# Side-chain replacements in a nanobody against 4,5-dioxygenase

The target, 4,5-dioxygenase: MEFQSISLIKGYHAHIYYDEATFEQAKVLCETAGKEFSVTVGRLHRKPVGPHPCWSCQLAFDCDRPADLLSWLALNRRGLTILIHPLTGNDILDHTAYASWMGQPENLKLEVLK

The starting nanobody, numbered sequentially rather than by an antibody scheme: QVQLQESGGGLVQPGGSLRLSCAASGFTFSKQNMYWVRQAPEKGLEWVSTIDGNGGPTYYKDSVKGRFTVSRDNAKNTLYLQMNSLKPEDAAQYYCATSLKVDGVRRSYRGQGTQVTVSS

Predicted starting complex, target first:
């Protein structure tokens, strides 16, 4: 049995999920994360984009900061669903086998990742 | 058909209390996260509170934490917001809301709202 090396991981994305009712909540969370952790904050989408089945905002961060950001998100998401996945070069695996969720998982539109 | 109907708003003095209700139908209420949001004139929608569909945790915006309590009665398909120690900045149209999966797509629903006015 061989375990895969973490050297495969080039970075991470966290996708904060929301809708019209929780947009302001998600905006504050994402902007605060960018300020406190120096992560890259994507656009706060007001429509589903890519594989995401609802509105979302991407946080992009490096391998050497995941513990602090993820801990802060766990304490402060306040019911928002978060998808967390590595960047390994294999988009399907990153969004399936390698993905983690805070809150209720969503069904991703995997067909767009071919 | 999804229906959400808020009630219980009114005029109160600062420091007063109100209890809002939201009658829900057309979906499995007990499975859904429910939200209270509010909108003051010339402002966007502001998230106030969330309650988990599984009878789980409640969450609050910092400015209302300790003053507002969200609750639900799944037998009556009703969502509540108990608002205590009301302040002028709490005056707004209050809506209950949810997000449902329809044909694999999440859609937002909210009612017509109920007005809360706080004045001396």
């Amino acid at each position: 049995m061989e375990f895969q090396s973490i050297s495969l991981i080039k970075g991470y994305h966290a996708h904060i999920y929301y809708d019209e009712a929780t947009f302001e909540q998600a905006k504050v969370l994402c902007e605060t994360a960018g300020k406190e952790f120096s992560v890259t904050v994507g656009r706060l989408h007001r429509k589903p984009v890519g594989p995401h089945p609802c509105w979302s905002c991407q946080l992009a961060f490096d391998c050497d900061r995941p513990a602090d950001l993820l801990s802060w998100l766990a304490l402060n998401r306040r019911g928002l669903t978060i998808l967390i996945h590595p960047l390994t070069g294999n988009d399907i695996l990153d969004h399936t086998a390698y993905a983690s969720w805070m809150g209720q998982p969503e069904n991703l539109k995997l067909e767009v990742l071919k | 058909q999804v229906q959400l109907q808020e009630s219980g708003g009114g005029l109160v003095q600062p420091g007063g209390s109100l209890r809002l209700s939201c009658a829900a139908s057309g979906f499995t209420f007990s499975k859904q996260n429910m939200y209270w949001v509010r909108q003051a004139p010339e402002k966007g929608l502001e998230w106030v509170s969330t309650i988990d569909g599984n009878g789980g945790p409640t969450y609050y915006k910092d400015s209302v934490k300790g003053r507002f309590t969200v609750s639900r009665d799944n037998a009556k398909n009703t969502l509540y917001l108990q608002m205590n120690s009301l302040k002028p900045e709490d005056a707004a149209q209050y809506y209950c809301a949810t997000s449902l999966k329809v044909d694999g797509v999440r859609r937002s629903y909210r009612g017509q709202g109920t007005q809360v006015t706080v004045s001396s």

All structures and outcomes here were predicted computationally, and none was tested in the laboratory.

## The binder's CDR1 and CDR3

The first mutant, p.Asn33Trp in CDR1, was predicted to destabilize the complex severely. Binder Asn33 had only grazed target Gly79, and with tryptophan there the nanobody could not be placed reliably. The rigid indole was perhaps too bulky for this spot.

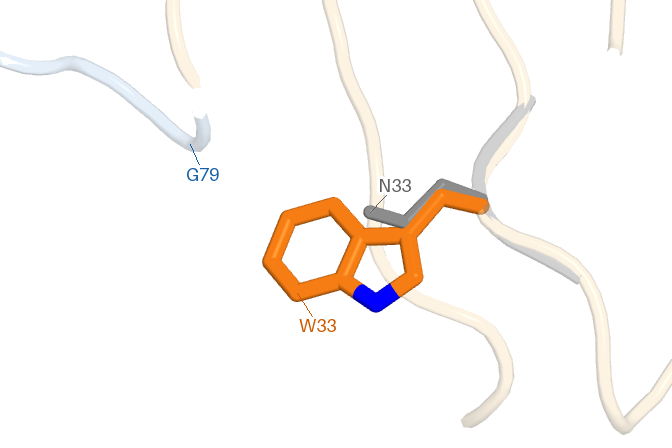
Binder p.Asn33Trp overlaid on the earlier pose, with the old side chain gray, the new one orange and target Gly79 blue. Each close-up shows one of several predicted models, with close polar atoms joined by dashes; some don't hold up in repeat predictions, and the text doesn't count them.

In CDR3, p.Lys101Tyr was predicted to stabilize the complex and became part of the best design so far. The lysine had scarcely reached target Asn107. Tyrosine lay against target Pro53 and Asn107 and hydrogen-bonded to Glu106 and the Asn107 backbone. A ring suited to proline, tipped with a polar hydroxyl, apparently outweighed the packing lost between binder Arg106 and target Glu106.

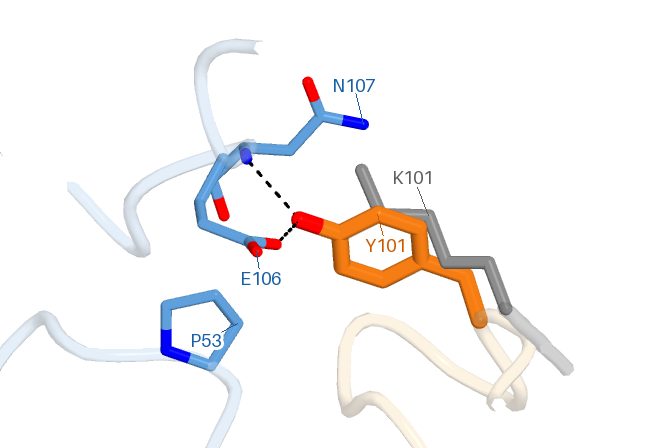
Binder p.Lys101Tyr with target Pro53, Glu106 and Asn107.

With p.Tyr35Gly in CDR1, predicted stability fell sharply. Tyr35 had rested on target Ala21 and Thr22, whereas glycine kept no lasting contact. Removing the ring probably left those small side chains uncovered and may have loosened the binder's backbone.

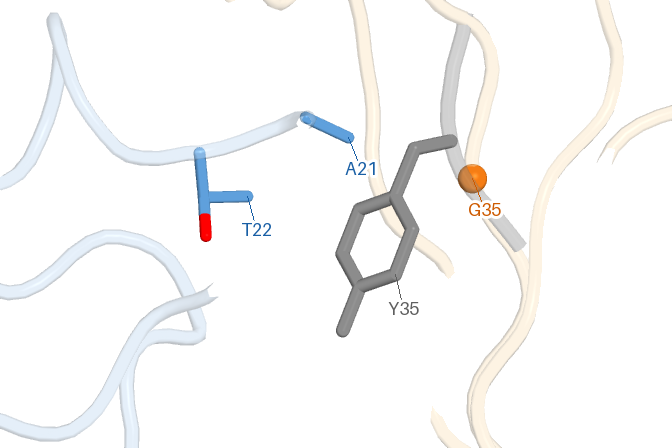
Binder p.Tyr35Gly with target Ala21 and Thr22.

The CDR3 replacement p.Tyr101Ser was predicted to destabilize the complex greatly. Serine retained a hydroxyl but none of the tyrosine's contacts with target Pro53, Glu106 and Asn107, presumably because it was too short. New packing between binder Ser108 and target Asp19 did not compensate.

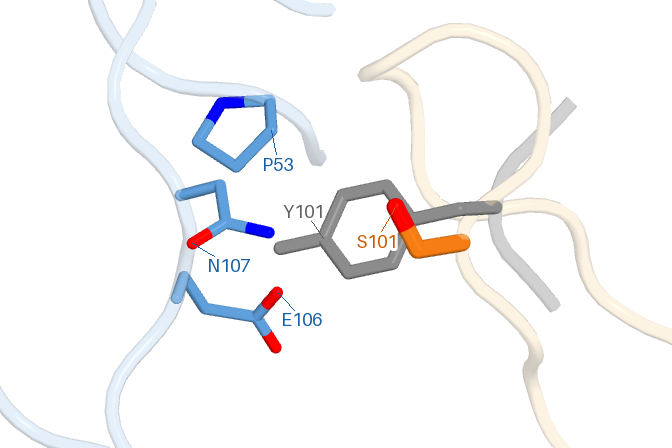
Binder p.Tyr101Ser with target Pro53, Glu106 and Asn107.

Further along CDR3, p.Val105Tyr had a stabilizing effect in the prediction and was carried forward. Valine had only brushed target Pro48, Pro53 and Lys109, while tyrosine settled against them. Proline rings and the hydrocarbon stretch of lysine are good partners for an aromatic face, which likely explained the gain.

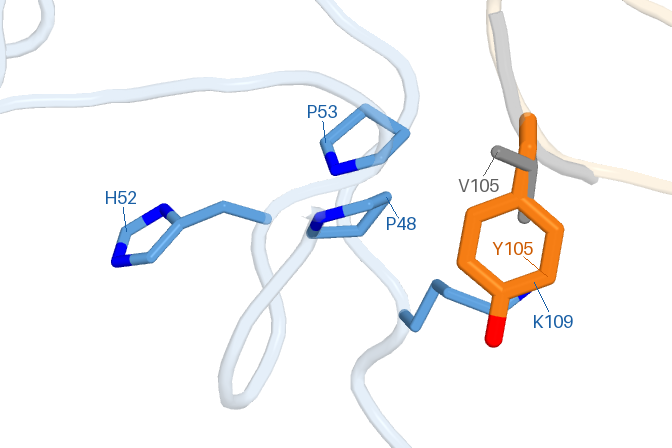
Binder p.Val105Tyr with target Pro48, His52, Pro53 and Lys109.

A large destabilization was predicted for p.Ser99Tyr, also in CDR3. Ser99 had hydrogen-bonded to target Asp19, and the mutant had no dependable binding orientation. This position seemed to need its hydroxyl close to the backbone, with little room for a ring.

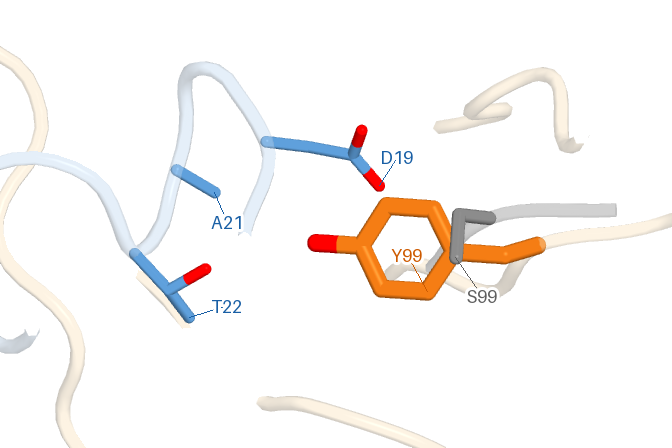
Binder p.Ser99Tyr with target Asp19, Ala21 and Thr22.

The p.Tyr105Gln mutant was predicted to form a much less stable complex. Glutamine still leaned on target Pro48 and made a hydrogen bond to Lys109, but the packing against Pro53 and Lys109 disappeared. The new bond appeared to be a poor trade for the ring's broad surface.

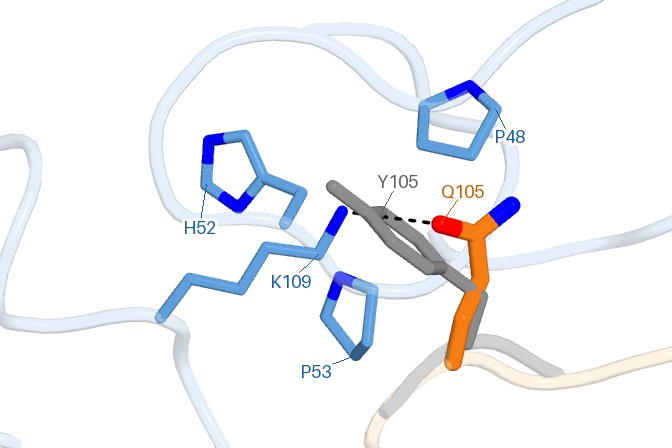
Binder p.Tyr105Gln with target Pro48, His52, Pro53 and Lys109.

Back in CDR1, p.Asn33Met left predicted stability essentially unchanged and was not kept. Methionine made fuller contact with target Gly79 than asparagine had, to no evident benefit. Its flexible chain may have fitted where tryptophan could not.

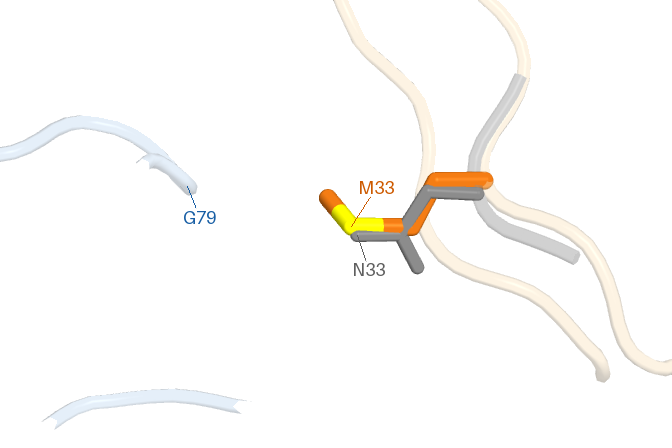
Binder p.Asn33Met with target Gly79.

## The target's Arg78 loop and Thr22

In CDR2, p.Tyr59Phe was predicted neither to stabilize nor to destabilize the complex appreciably, so Tyr59 stayed. Either ring sat against target Arg78 and Gly79, suggesting that the hydroxyl contributed little. A salt bridge also appeared between binder Arg110 and target Glu20.

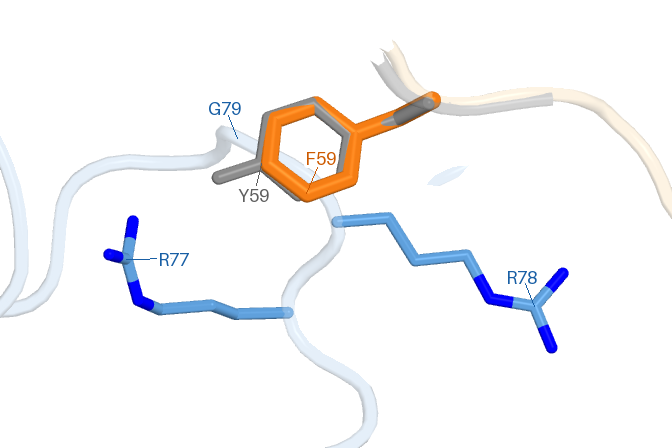
Binder p.Tyr59Phe with target Arg77, Arg78 and Gly79.

At the same position, p.Tyr59Arg was predicted to be strongly destabilizing. The ring that had covered target Arg78 and Gly79 was gone, and no trustworthy arrangement of the complex emerged. Repulsion from target Arg78 was a plausible contributor.

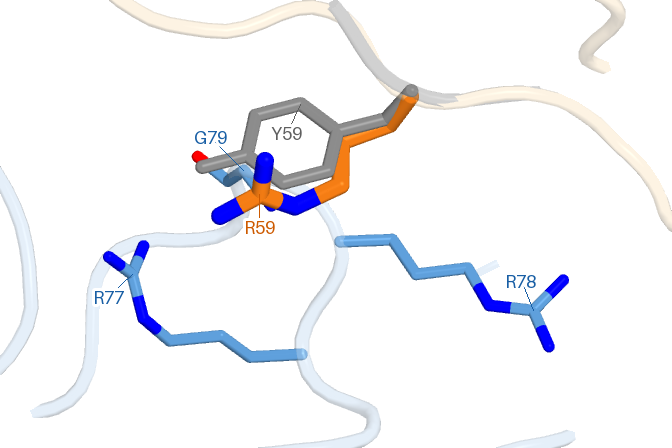
Binder p.Tyr59Arg overlaid on the earlier pose, with target Arg77, Arg78 and Gly79.

The CDR1 replacement p.Tyr35Trp destabilized the modelled complex considerably. Tryptophan touched target Thr22 just as tyrosine had, so the contacts did not explain the loss. Together with the glycine mutant, it suggested a site sensitive to size and shape.

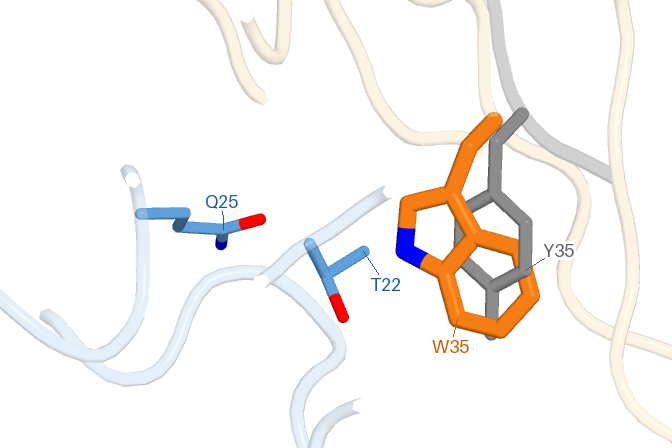
Binder p.Tyr35Trp with target Thr22 and Gln25.

For p.Thr50Asp in CDR2, the prediction was a far less stable complex. A glancing contact with target Arg78 gave way to one with Gly79. Binder Trp47 gained packing against target Thr22, but binder Lys61 lost its salt bridge to target Glu24. A partly buried carboxylate may have disturbed the neighboring framework contacts.

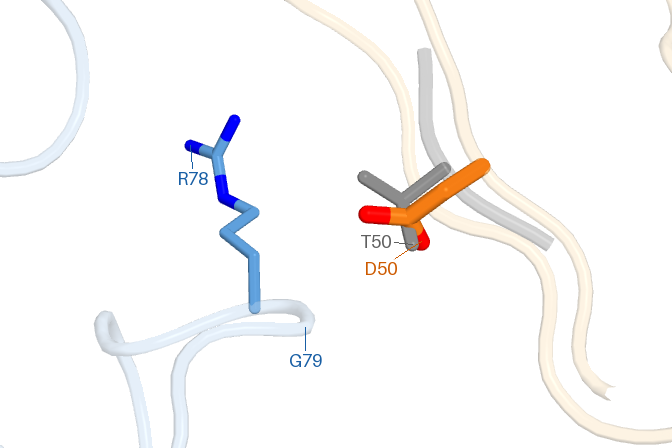
Binder p.Thr50Asp with target Arg78 and Gly79.

## The binder's CDR3 and CDR2

The p.Tyr101Asn replacement was predicted to destabilize the complex. Although asparagine can donate and accept hydrogen bonds, it held none of the contacts with target Pro53, Glu106 and Asn107. Like serine, it probably lacked the necessary reach and surface.

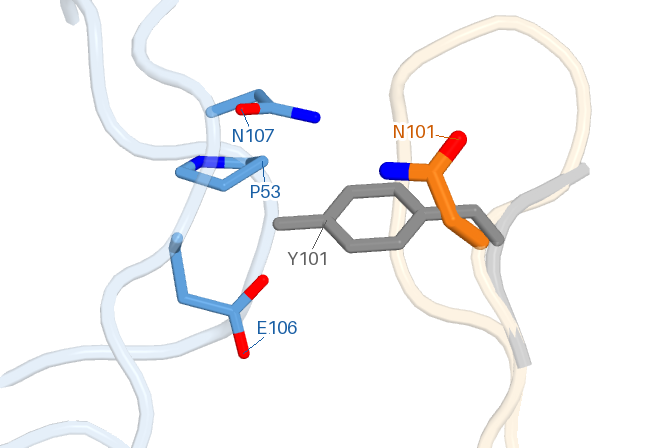
Binder p.Tyr101Asn with target Pro53, Glu106 and Asn107.

Together, p.Asp52Glu in CDR2 and p.Ser108Asn in CDR3 were predicted to stabilize the complex, and both entered the best design so far. Glu52 just reached target Gly79, where Asp52 had made no persistent contact. Ser108 had skimmed target Asp19 and Glu20, whereas Asn108 pressed against Glu20 and hydrogen-bonded to its backbone. Binder Tyr35 also gained contact with target Ala21, and binder Arg110 formed a salt bridge with target Glu20. Neither replacement was tried alone, so the credit could not be divided.

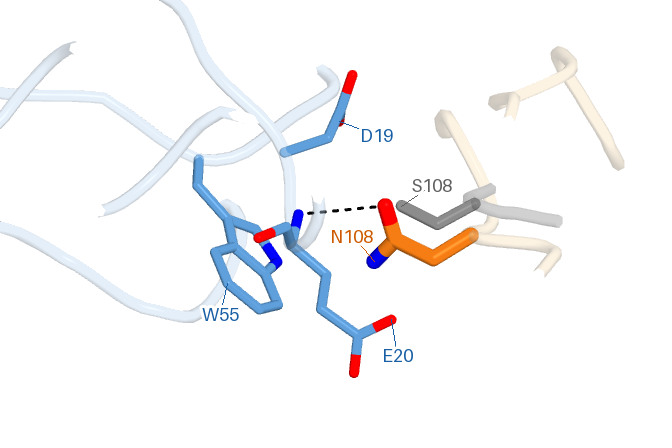
Binder p.Ser108Asn with target Asp19, Glu20 and Trp55.

Combining p.Tyr59Trp in CDR2 with p.Ser99Asp in CDR3 brought a steep drop in predicted stability. Tyr59 had lain against target Arg78 and Gly79, and Ser99 had both touched and hydrogen-bonded to target Asp19. The mutant's placement was too uncertain to assign new contacts, and this pair alone could not show which replacement did the damage.

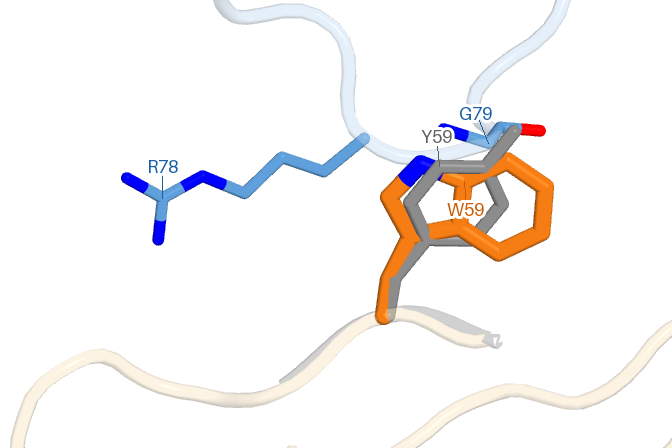
Binder p.Tyr59Trp overlaid on the earlier pose, with target Arg78 and Gly79.

Tried on the updated design, p.Tyr101Ser was again predicted to destabilize the complex heavily. Its contacts with target Pro53, Glu106 and Asn107 vanished. In addition, binder Tyr35 lost target Ala21, and binder Asn108 lost its hydrogen bond to the target Glu20 backbone. The backbone of binder Gly104 gained a bond to target Lys109, but the wider losses suggested that Tyr101 helped position the rest of the interface.

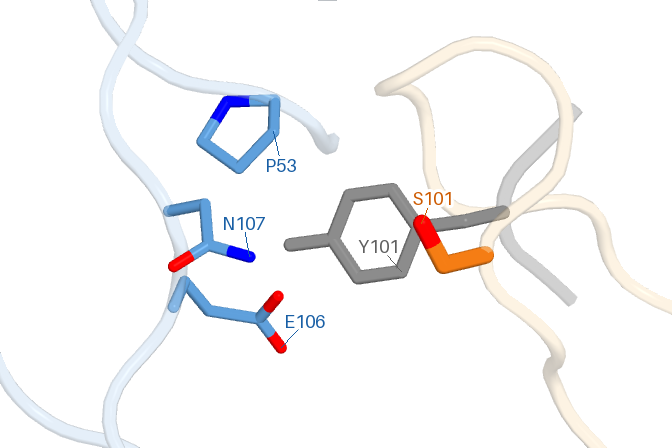
Binder p.Tyr101Ser beside target Pro53, Glu106 and Asn107.

On its own, p.Ser99Asp was predicted to be highly destabilizing. It exchanged the hydrogen bond to target Asp19 for a negative charge beside that carboxylate, a likely source of repulsion. Target Glu24 lost its bonds to binder Trp47 and Lys61, and target Ala21 lost binder Tyr35. Fresh packing of binder Leu45 and Trp47 against target Ala21 and Thr22, respectively, did not make up for this. Asp99 could therefore have accounted for the earlier pair's result, leaving the effect of Trp59 unknown.

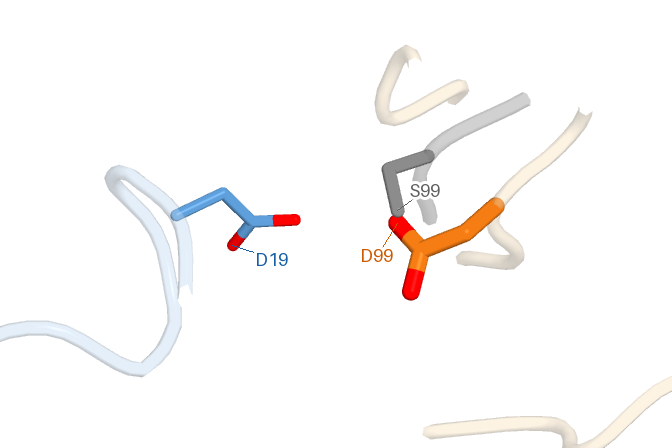
Binder p.Ser99Asp with target Asp19.

The CDR3 double mutant p.Tyr101Ser with p.Tyr105Thr was predicted to destabilize the complex. Ser101 again made no sustained contact, and Thr105 offered a hydrogen bond to target Lys109 in place of packing against Pro48, Pro53 and Lys109. Binder Trp47 also lost its packing against target Arg78. The penalty was milder than for p.Tyr101Ser alone, a difference the contacts did not clearly explain.

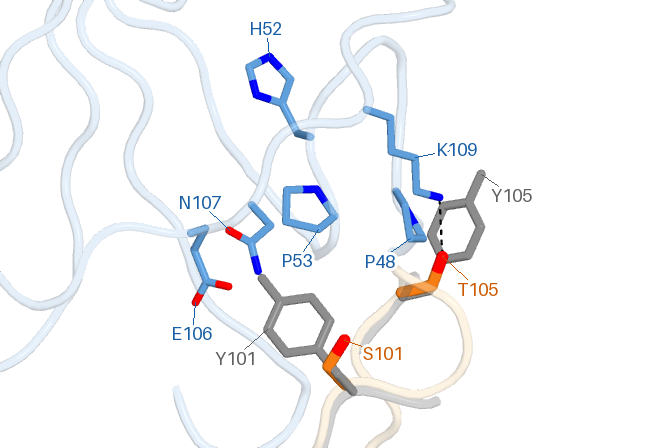
Binder p.Tyr101Ser and p.Tyr105Thr with target Pro48, His52, Pro53, Glu106, Asn107 and Lys109.

Repeating p.Tyr59Phe on the best design so far made little difference to predicted stability, and it was not adopted. Phenylalanine preserved the contacts with target Arg78 and Gly79, although binder Trp47 no longer rested on Arg78. Once more, the hydroxyl seemed dispensable.

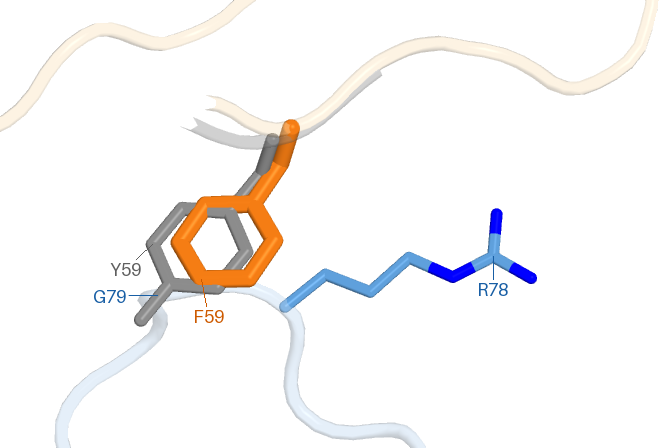
Binder p.Tyr59Phe with target Arg78 and Gly79.

## The whole interface

The best design overall carried p.Asp52Glu, p.Lys101Tyr, p.Val105Tyr and p.Ser108Asn. Its complex was predicted to be far more stable than the starting one, and its interface was modelled with confidence.

Its sequence: QVQLQESGGGLVQPGGSLRLSCAASGFTFSKQNMYWVRQAPEKGLEWVSTIEGNGGPTYYKDSVKGRFTVSRDNAKNTLYLQMNSLKPEDAAQYYCATSLYVDGYRRNYRGQGTQVTVSS

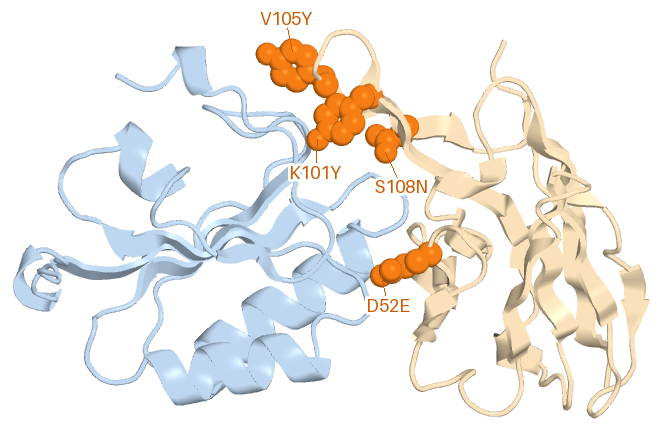
The final complex, with the target pale blue, the binder pale orange and side chains that differ from the start as orange spheres.

Against this target, the predictions favored aromatic side chains in CDR3 facing the proline-containing surface. Binder Tyr101 combined packing at target Pro53 with hydrogen bonds to Glu106 and Asn107, while binder Tyr105 covered target Pro48, Pro53 and Lys109. Near the target's acidic Asp19 and Glu20, the preferred design used small, neutral hydrogen-bonding residues, Ser99 and Asn108 (the latter introduced only alongside Glu52), with salt bridges from binder Arg106 and Arg110.

The predictions also favored keeping tyrosine at binder position 35 and either tyrosine or phenylalanine at 59. The framework contacts were never varied: binder Val37, Leu45 and Trp47 supplied packing, the Trp47 and Tyr60 backbones made hydrogen bonds, and Lys61 and Asp62 paired with target Glu24 and Arg78.

The binder replacements to avoid, by these predictions, were smaller polar residues at 101 or 105, tyrosine or aspartate at 99, glycine or tryptophan at 35, tryptophan at 33, aspartate at 50 and arginine at 59. A new ring seemed to help only where the target offered a surface to receive it.